User: The target is a NEAT domain-containing protein from Pedobacter.

Target sequence: MQKHIIYILIITFLSACSYGTYEMNKGPLNIATKASYNVTYKVLASSSATVTFTDESGNQKTLENISGEWEKSINIKSGQKVQFTVDSKDKQLASVLVDQKPISTIDKTNKTAHYSLSFVLP

Starting nanobody, numbered sequentially along the chain: QWQLVESGGGLVQAGGSLRLSCTASGFTVSKYLMGWYRQTAGNEREWVAFILPDGDTMYADSVKGRFTISRDNAKNTVYLQMNSLKPEDTAVYYCATALGNLGFTTSWGQGTPVTVSS

Folding the sequences together gives this model.
């Protein structure tokens, strides 16, 4: 027997609620030291998302109204802190690769409304 | 050796329905992110829908409520049920997979054309 009070919710929660939060600060990566690294940011968003990422100069860049697939590959120098954040009202998948190796993956655990990952390139 | 084979495309009137099929060989569809993309002449391919290994689904805003992605693991097949079709849904539809979950690496079938007449 289902409660009608809880049902109020299904309409509201299915359309308005966040799916969850992923936040990770990994610190310095345990990888070979190089002058620079190829960093690839990837997003798949069901609806409009805001993407904030560290650019090749070490500055934060923000893009609004990202939907569908979005990808950016750039070279970032040794010693830089990389910060990547994706926010939306609905599901998104997000991933970061360094030199083609994932620091985060687009697995079942990445279906979130807020995704934030930071690390340092050694 | 793996393959993706799309079928089910054709000509349909606006408001009609089509079901696209994508049969995979050489790998198990339930282990990978599977989906559909579409491409109109002169434009980049655009994402339409994904089904994840755990069975959860994601849709582009332009198709939410009209399209449904599903799969039949026994037939190793992914489906796209397209209802309430509009002329702007006219495109070549491609089945796709991200083999391994490494950064949206996408492999494609040959495509199946869909034309929606007004």
């Amino acid at each position: 027997m289902q409660k009608h009070i809880i049902y109020i919710l299904i309409i509201t929660f299915l359309s308005a609620c966040s799916y969850g939060t992923y936040e990770m600060n990994k610190g310095p990566l345990n990888i070979a030291t190089k002058a620079s690294y190829n960093v690839t940011y990837k997003v798949l968003a069901s609806s409009s998302a805001t993407v904030t990422f560290t650019d090749e100069s070490g500055n934060q860049k923000t893009l609004e109204n990202i939907s569908g697939e979005w990808e950016k590959s750039i070279n970032i120098k040794s010693g830089q802190k990389v910060q990547f954040t994706v926010d939306s009202k609905d599901k998104q998948l997000a991933s970061v690769l360094v030199d083609q190796k994932p620091i985060s993956t687009i697995d079942k655990t990445n279906k979130t409304a807020h995704y934030s990952l930071s690390f340092v390139l050694p | 050796q793996w393959q993706l084979v799309e079928s089910g495309g054709g000509l349909v009137q606006a408001g009609g329905s089509l079901r696209l099929s994508c049969t995979a060989s050489g790998f198990t569809v339930s282990k990978y992110l599977m989906g559909w993309y579409r491409q109109t002449a002169g434009n980049e391919r655009e994402w339409v829908a994904f089904i994840l290994p755990d069975g959860d689904t994601m849709y582009a805003d332009s198709v939410k409520g009209r399209f449904t992605i599903s799969r039949d693991n026994a037939k190793n097949t992914v489906y796209l049920q397209m209802n309430s079709l509009k002329p702007e849904d006219t495109a070549v539809y491609y089945c796709a997979t991200a083999l391994g979950n490494l950064g949206f690496t996408t492999s494609w079938g040959q495509g199946t054309p869909v034309t929606v007449s007004s």

Reply: All the structures and binding effects discussed here are computed predictions, not measurements.

User: After mutating Met58 to Gly in CDR2, how well does this nanobody bind?

Reply: Probably less well than before. The binder's Met58 rests against target Leu44, Lys91, Gln92 and Leu93, and with glycine there is no reliable model of the complex. Removing the side chain likely leaves a gap between those residues. The starting design remains the parent, the best design so far and the base for further mutations.

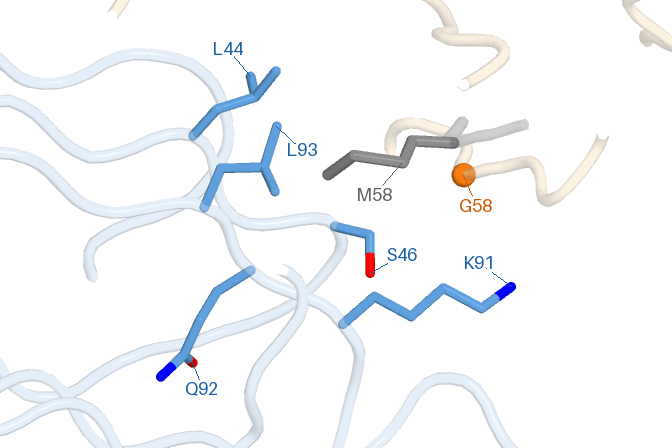
Met58 to Gly, with the old side chain in gray, the new residue in orange and target Leu44, Lys91, Gln92 and Leu93 in blue. These views use one predicted model apiece and draw its polar contacts as dashes; only those that persist from model to model count as bonds in the text.

User: Would you expect Asp56 to Leu, also in CDR2, to help the binder engage the target?

Reply: No, it is predicted to hinder engagement, so aspartate stays. The binder's Asp56 forms salt bridges with target Lys91 and Lys111, whereas the variant cannot be placed with confidence. Leucine is similar in size but uncharged, which suggests that these lysines need an acidic partner.

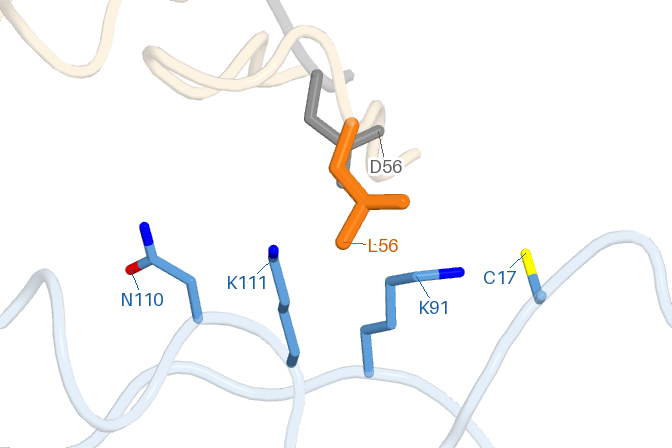
Asp56 to Leu, with target Lys91, Asn110 and Lys111.

User: If Asn101 to Gly in CDR3 were the only difference from the parent, would binding remain the same?

Reply: Yes, predicted binding is about the same. The binder's Asn101 only grazes target Thr105, Ile106 and Asp107, and glycine keeps a faint contact with Ile106. There seems to be little to lose here, and the parent stands.

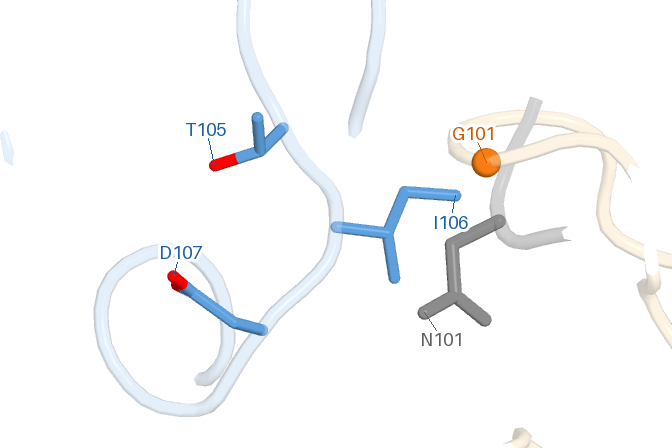
Asn101 to Gly, with target Thr105, Ile106 and Asp107.

User: Does Phe104 to Arg in CDR3 reduce binding to the target?

Reply: Yes, it reduces predicted binding and is not kept. The ring of binder Phe104 lies against target Lys42, while the arginine variant has no dependable docked arrangement. A plausible cause is repulsion between the new positive charge and that lysine.

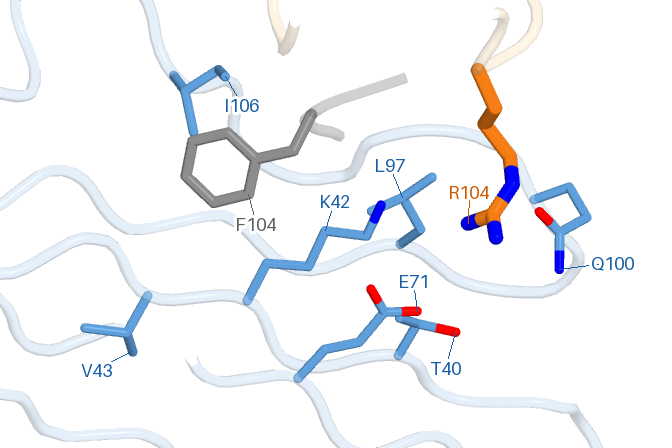
Phe104 to Arg, overlaid on the parent's pose, with target Lys42, Val43 and Glu71.

User: Characterise the binding outcome of Phe50 to Tyr in CDR2 together with Asn101 to Phe.

Reply: Essentially unchanged binding is predicted, so neither is adopted. Binder Tyr50 preserves the ring's contact with target Leu44 and adds a hydrogen bond to target Glu69, while binder Phe101 leans on target Lys42. However, binder Leu52 loses its packing against target Lys111, and binder Asp54 loses its salt bridge to that lysine. The gains and losses may cancel.

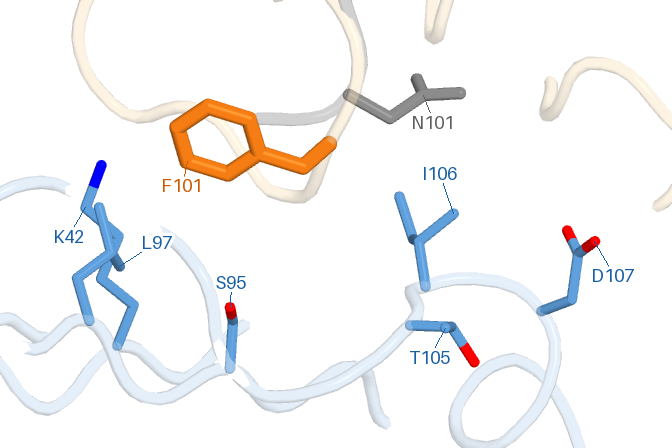
Asn101 to Phe, with target Lys42, Thr105, Ile106 and Asp107.

User: After Thr57 to Tyr in CDR2, how well does the nanobody bind?

Reply: Probably about as well as before, and threonine stays. Binder residue 57 hydrogen bonds to target Lys91 through its own backbone in both designs, which may be why a much larger side chain makes little difference.

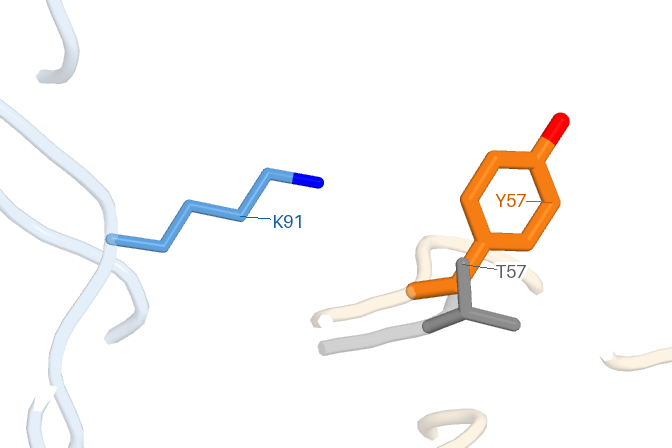
Thr57 to Tyr, with target Lys91.

User: Would you expect Thr57 to Pro plus Asn101 to Tyr to help engagement?

Reply: No, modelled engagement seems unaffected, and the parent is retained. Binder Pro57 keeps the backbone hydrogen bond to target Lys91, as proline can still accept one through its carbonyl. Binder Tyr101 merely brushes target Ile106. A new contact between Leu33 in CDR1 and target Leu93 brings no evident net benefit.

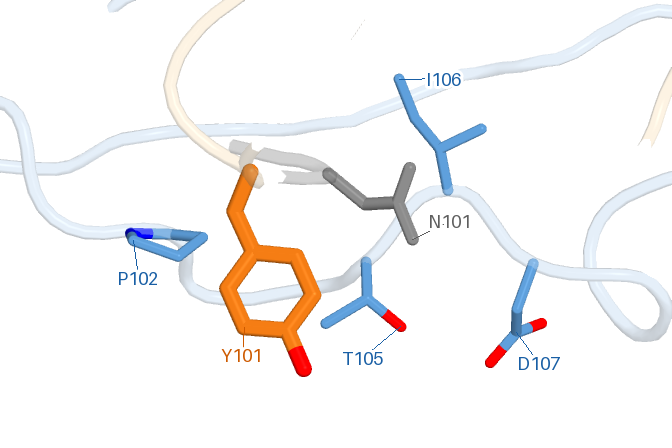
Asn101 to Tyr, with target Pro102, Thr105, Ile106 and Asp107.

User: If Asp56 to Tyr and Tyr59 to Thr, both in CDR2, were the only differences from the parent, would binding remain the same?

Reply: No, it is predicted to decrease, so both are dropped. The variant has no trustworthy bound model. In the parent, Asp56 pairs with target Lys91 and Lys111, while the binder's Tyr59 hardly reaches target Ser46. Losing the acid is the likelier cause, given the leucine result, but this pair does not separate the effects.

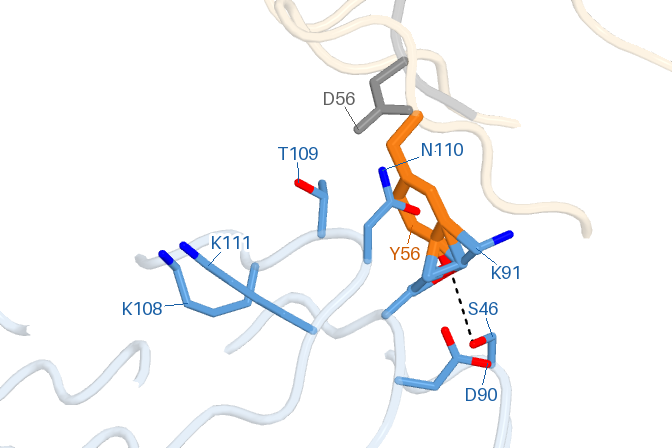
Asp56 to Tyr, with target Lys91, Lys108, Asn110 and Lys111.

User: Does Gly103 to Leu in CDR3 reduce binding?

Reply: No, it increases predicted binding, and this variant becomes the parent. Binder Gly103 has no consistent contact with the target. Leucine nestles against target Lys42, Val43, Leu44, Leu93, Ala94 and Ile106, and its backbone hydrogen bonds to Lys42. Binder Leu33 also gains contact with target Ile106, and binder Phe104 with target Glu69. The benefit probably comes from covering a largely hydrophobic patch on the target's strands.

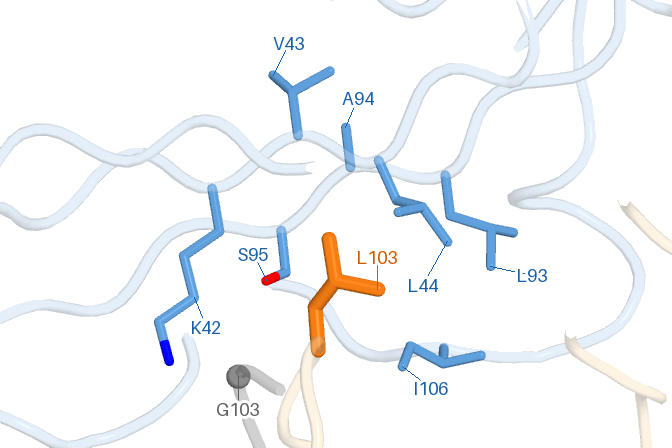
Gly103 to Leu, with target Lys42, Val43, Leu44, Leu93, Ala94 and Ile106.

User: Characterise the binding outcome of Met58 to Tyr.

Reply: Severely impaired binding is predicted, and the parent stands. The binder's flexible methionine fits among target Leu44, Lys91, Gln92 and Leu93, but no convincing complex emerges with tyrosine. Its broad, rigid ring may be too bulky for that space.

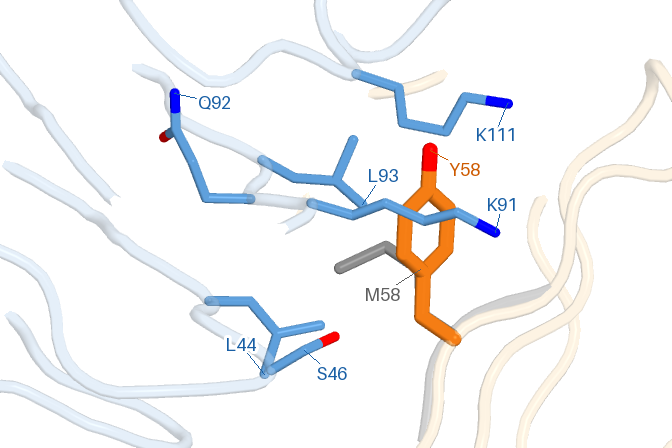
Met58 to Tyr, overlaid on the parent's pose, with target Leu44, Lys91, Gln92 and Leu93.

User: After Asn101 to His, how well does the nanobody bind?

Reply: Probably about as well as before, so asparagine stays. In the current parent, Asn101 rests against target Pro102 and Thr105, whereas histidine only skims target Ile106. Those packing contacts appear to contribute little.

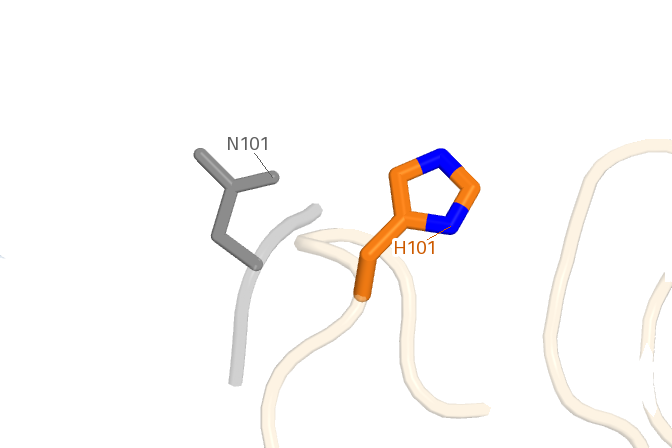
Asn101 to His, with the parent overlaid on the variant's pose and no target residue near enough to draw.

User: Would you expect Met58 to Ile to help the binder engage the target?

Reply: Yes, it is predicted to help, so Ile58 joins Leu103 in the parent. Isoleucine keeps methionine's contacts with target Lys91, Gln92 and Leu93, and exchanges target Leu44 for Ser46. That loop serine also gains hydrogen bonds with the binder's framework, backbone to backbone with Asp61 and separately with Lys64. A compact, branched side chain may fill the space that glycine leaves empty, without tyrosine's bulk, while letting the neighbouring surfaces settle closer.

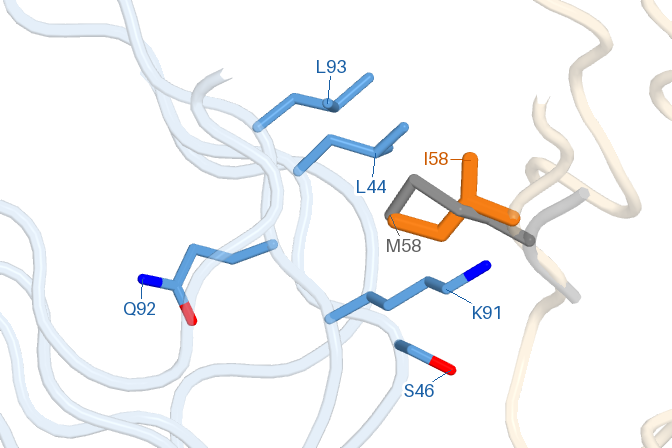
Met58 to Ile, with target Leu44, Ser46, Lys91, Gln92 and Leu93.

User: If Gly100 to Pro and Phe104 to Glu, both in CDR3, were the only differences from the parent, would binding remain the same?

Reply: No, it is predicted to increase, and both are carried forward. Binder Phe104 lies against target Lys42, Leu44, Glu69 and Glu71; glutamate replaces this with a salt bridge to Lys42. Binder residue 100 makes no lasting contact either way, though proline may stiffen the loop. Binder Asn101 gains a backbone hydrogen bond to target Ser95 and packing against target Pro102, while binder Leu33 shifts from target Ile106 to Leu93. Binder Leu103 loses its hydrogen bond to target Lys42 and its contact with target Leu44. Neither mutation can be credited alone.

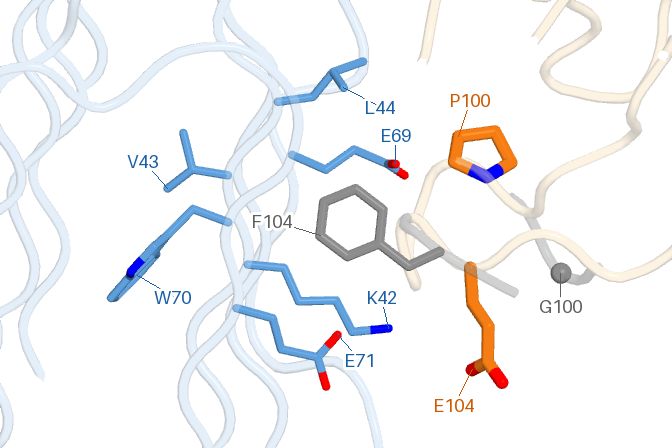
Phe104 to Glu and Gly100 to Pro, with target Lys42, Leu44, Glu69 and Glu71.

User: Does Asn101 to Glu reduce binding?

Reply: No, predicted binding holds, and the parent is unchanged. Both residues sit against target Pro102 and hydrogen bond to target Ser95 through their backbone, which seems to leave side-chain charge unimportant.

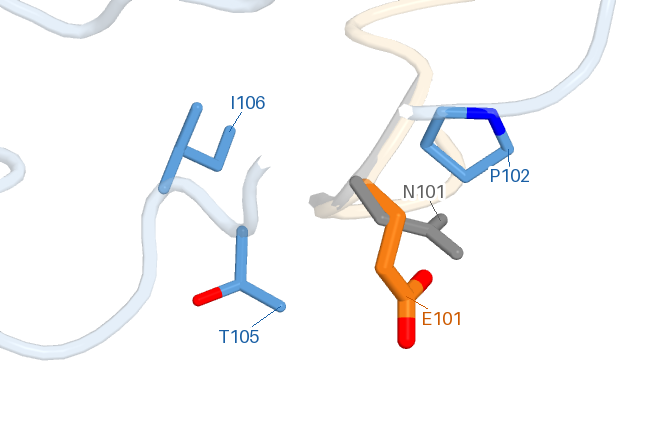
Asn101 to Glu, with target Pro102, Thr105 and Ile106.

User: Characterise the binding outcome of Leu102 to Lys in CDR3.

Reply: Improved binding is predicted, making this the parent. Lysine preserves leucine's packing against target Leu97 and Pro102 and its backbone hydrogen bond to target Lys42, and adds a hydrogen bond to the backbone of target Gln100. Its hydrocarbon stem likely substitutes for leucine while its amine reaches a polar partner. Target Lys42 also regains its hydrogen bond with binder Leu103, but loses the salt bridge with binder Glu104.

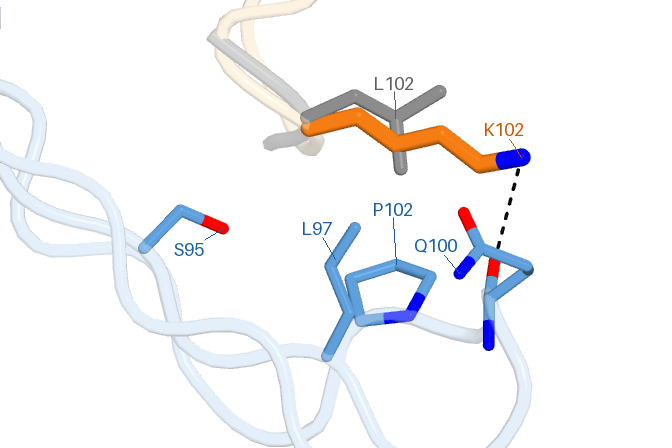
Leu102 to Lys, with target Ser95, Leu97, Gln100 and Pro102.

User: After Asp56 to Thr, how well does the nanobody bind?

Reply: Probably far less well than before, so aspartate stays. The parent's Asp56 forms a salt bridge with target Lys91, and the variant's placement is uncertain. With the variants carrying leucine or tyrosine here also faring poorly, the negative charge seems to matter more than polarity alone.

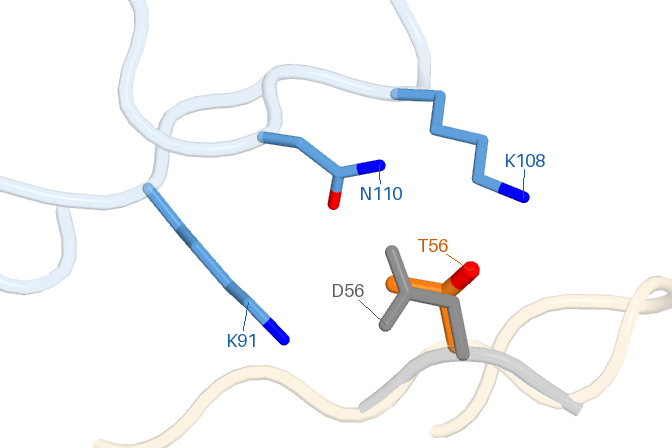
Asp56 to Thr, overlaid on the parent's pose, with target Lys91, Lys108 and Asn110.

User: Would you expect Leu103 to Gln to help engagement?

Reply: No, it is predicted to hinder engagement greatly and is not kept. Binder Leu103 fits against target Lys42, Leu93, Ala94 and Ser95, while glutamine yields no well-defined complex. Burying a polar amide on this mostly nonpolar patch is probably costly.

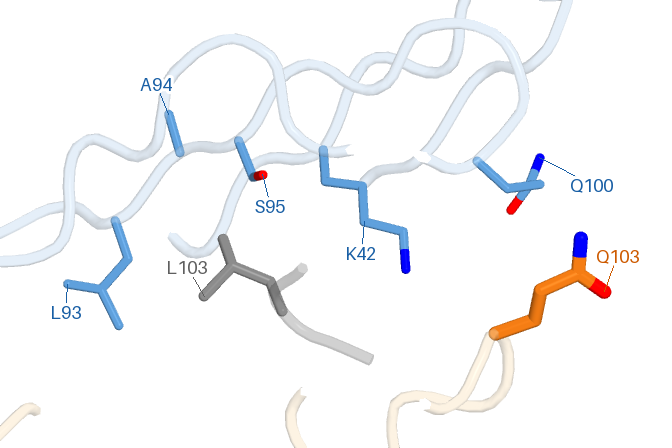
Leu103 to Gln, overlaid on the parent's pose, with target Lys42, Leu93, Ala94 and Ser95.

User: Which design is best overall?

Reply: The one combining Met58 to Ile, Gly100 to Pro, Leu102 to Lys, Gly103 to Leu and Phe104 to Glu. It is predicted to bind far better than the start, with a confidently modelled interface.

Final sequence: QWQLVESGGGLVQAGGSLRLSCTASGFTVSKYLMGWYRQTAGNEREWVAFILPDGDTIYADSVKGRFTISRDNAKNTVYLQMNSLKPEDTAVYYCATALPNKLETTSWGQGTPVTVSS

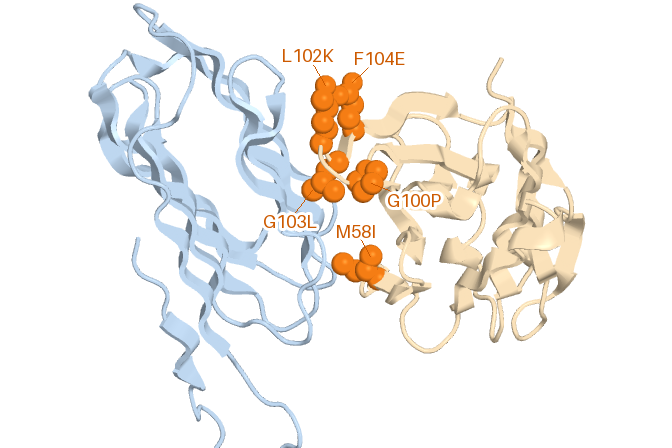
The final complex, with the target in pale blue, the binder in pale orange and side chains that differ from the start as orange spheres.

User: What does this target want from a binder?

Reply: In CDR2, the predictions favor aspartate at position 56, facing target Lys91, and a medium-sized hydrophobic residue at 58, preferably isoleucine. In CDR3, they favor leucine at 103, beside target Lys42, Leu93 and Ala94, and lysine at 102, reaching target Gln100. Binder Pro100 and Glu104 are supported only as a pair. Around these, binder Tyr37, Trp47 and Phe50 cover the area of target Leu44 and Glu69, and binder Asp61 and Lys64 hold target Ser46, though the framework positions are untested.

Binder positions 57 and 101 appear tolerant, probably because they hydrogen bond through the backbone. The predictions disfavor removing the binder's charge at 56, glycine or tyrosine at 58, glycine or glutamine at 103, and arginine at 104.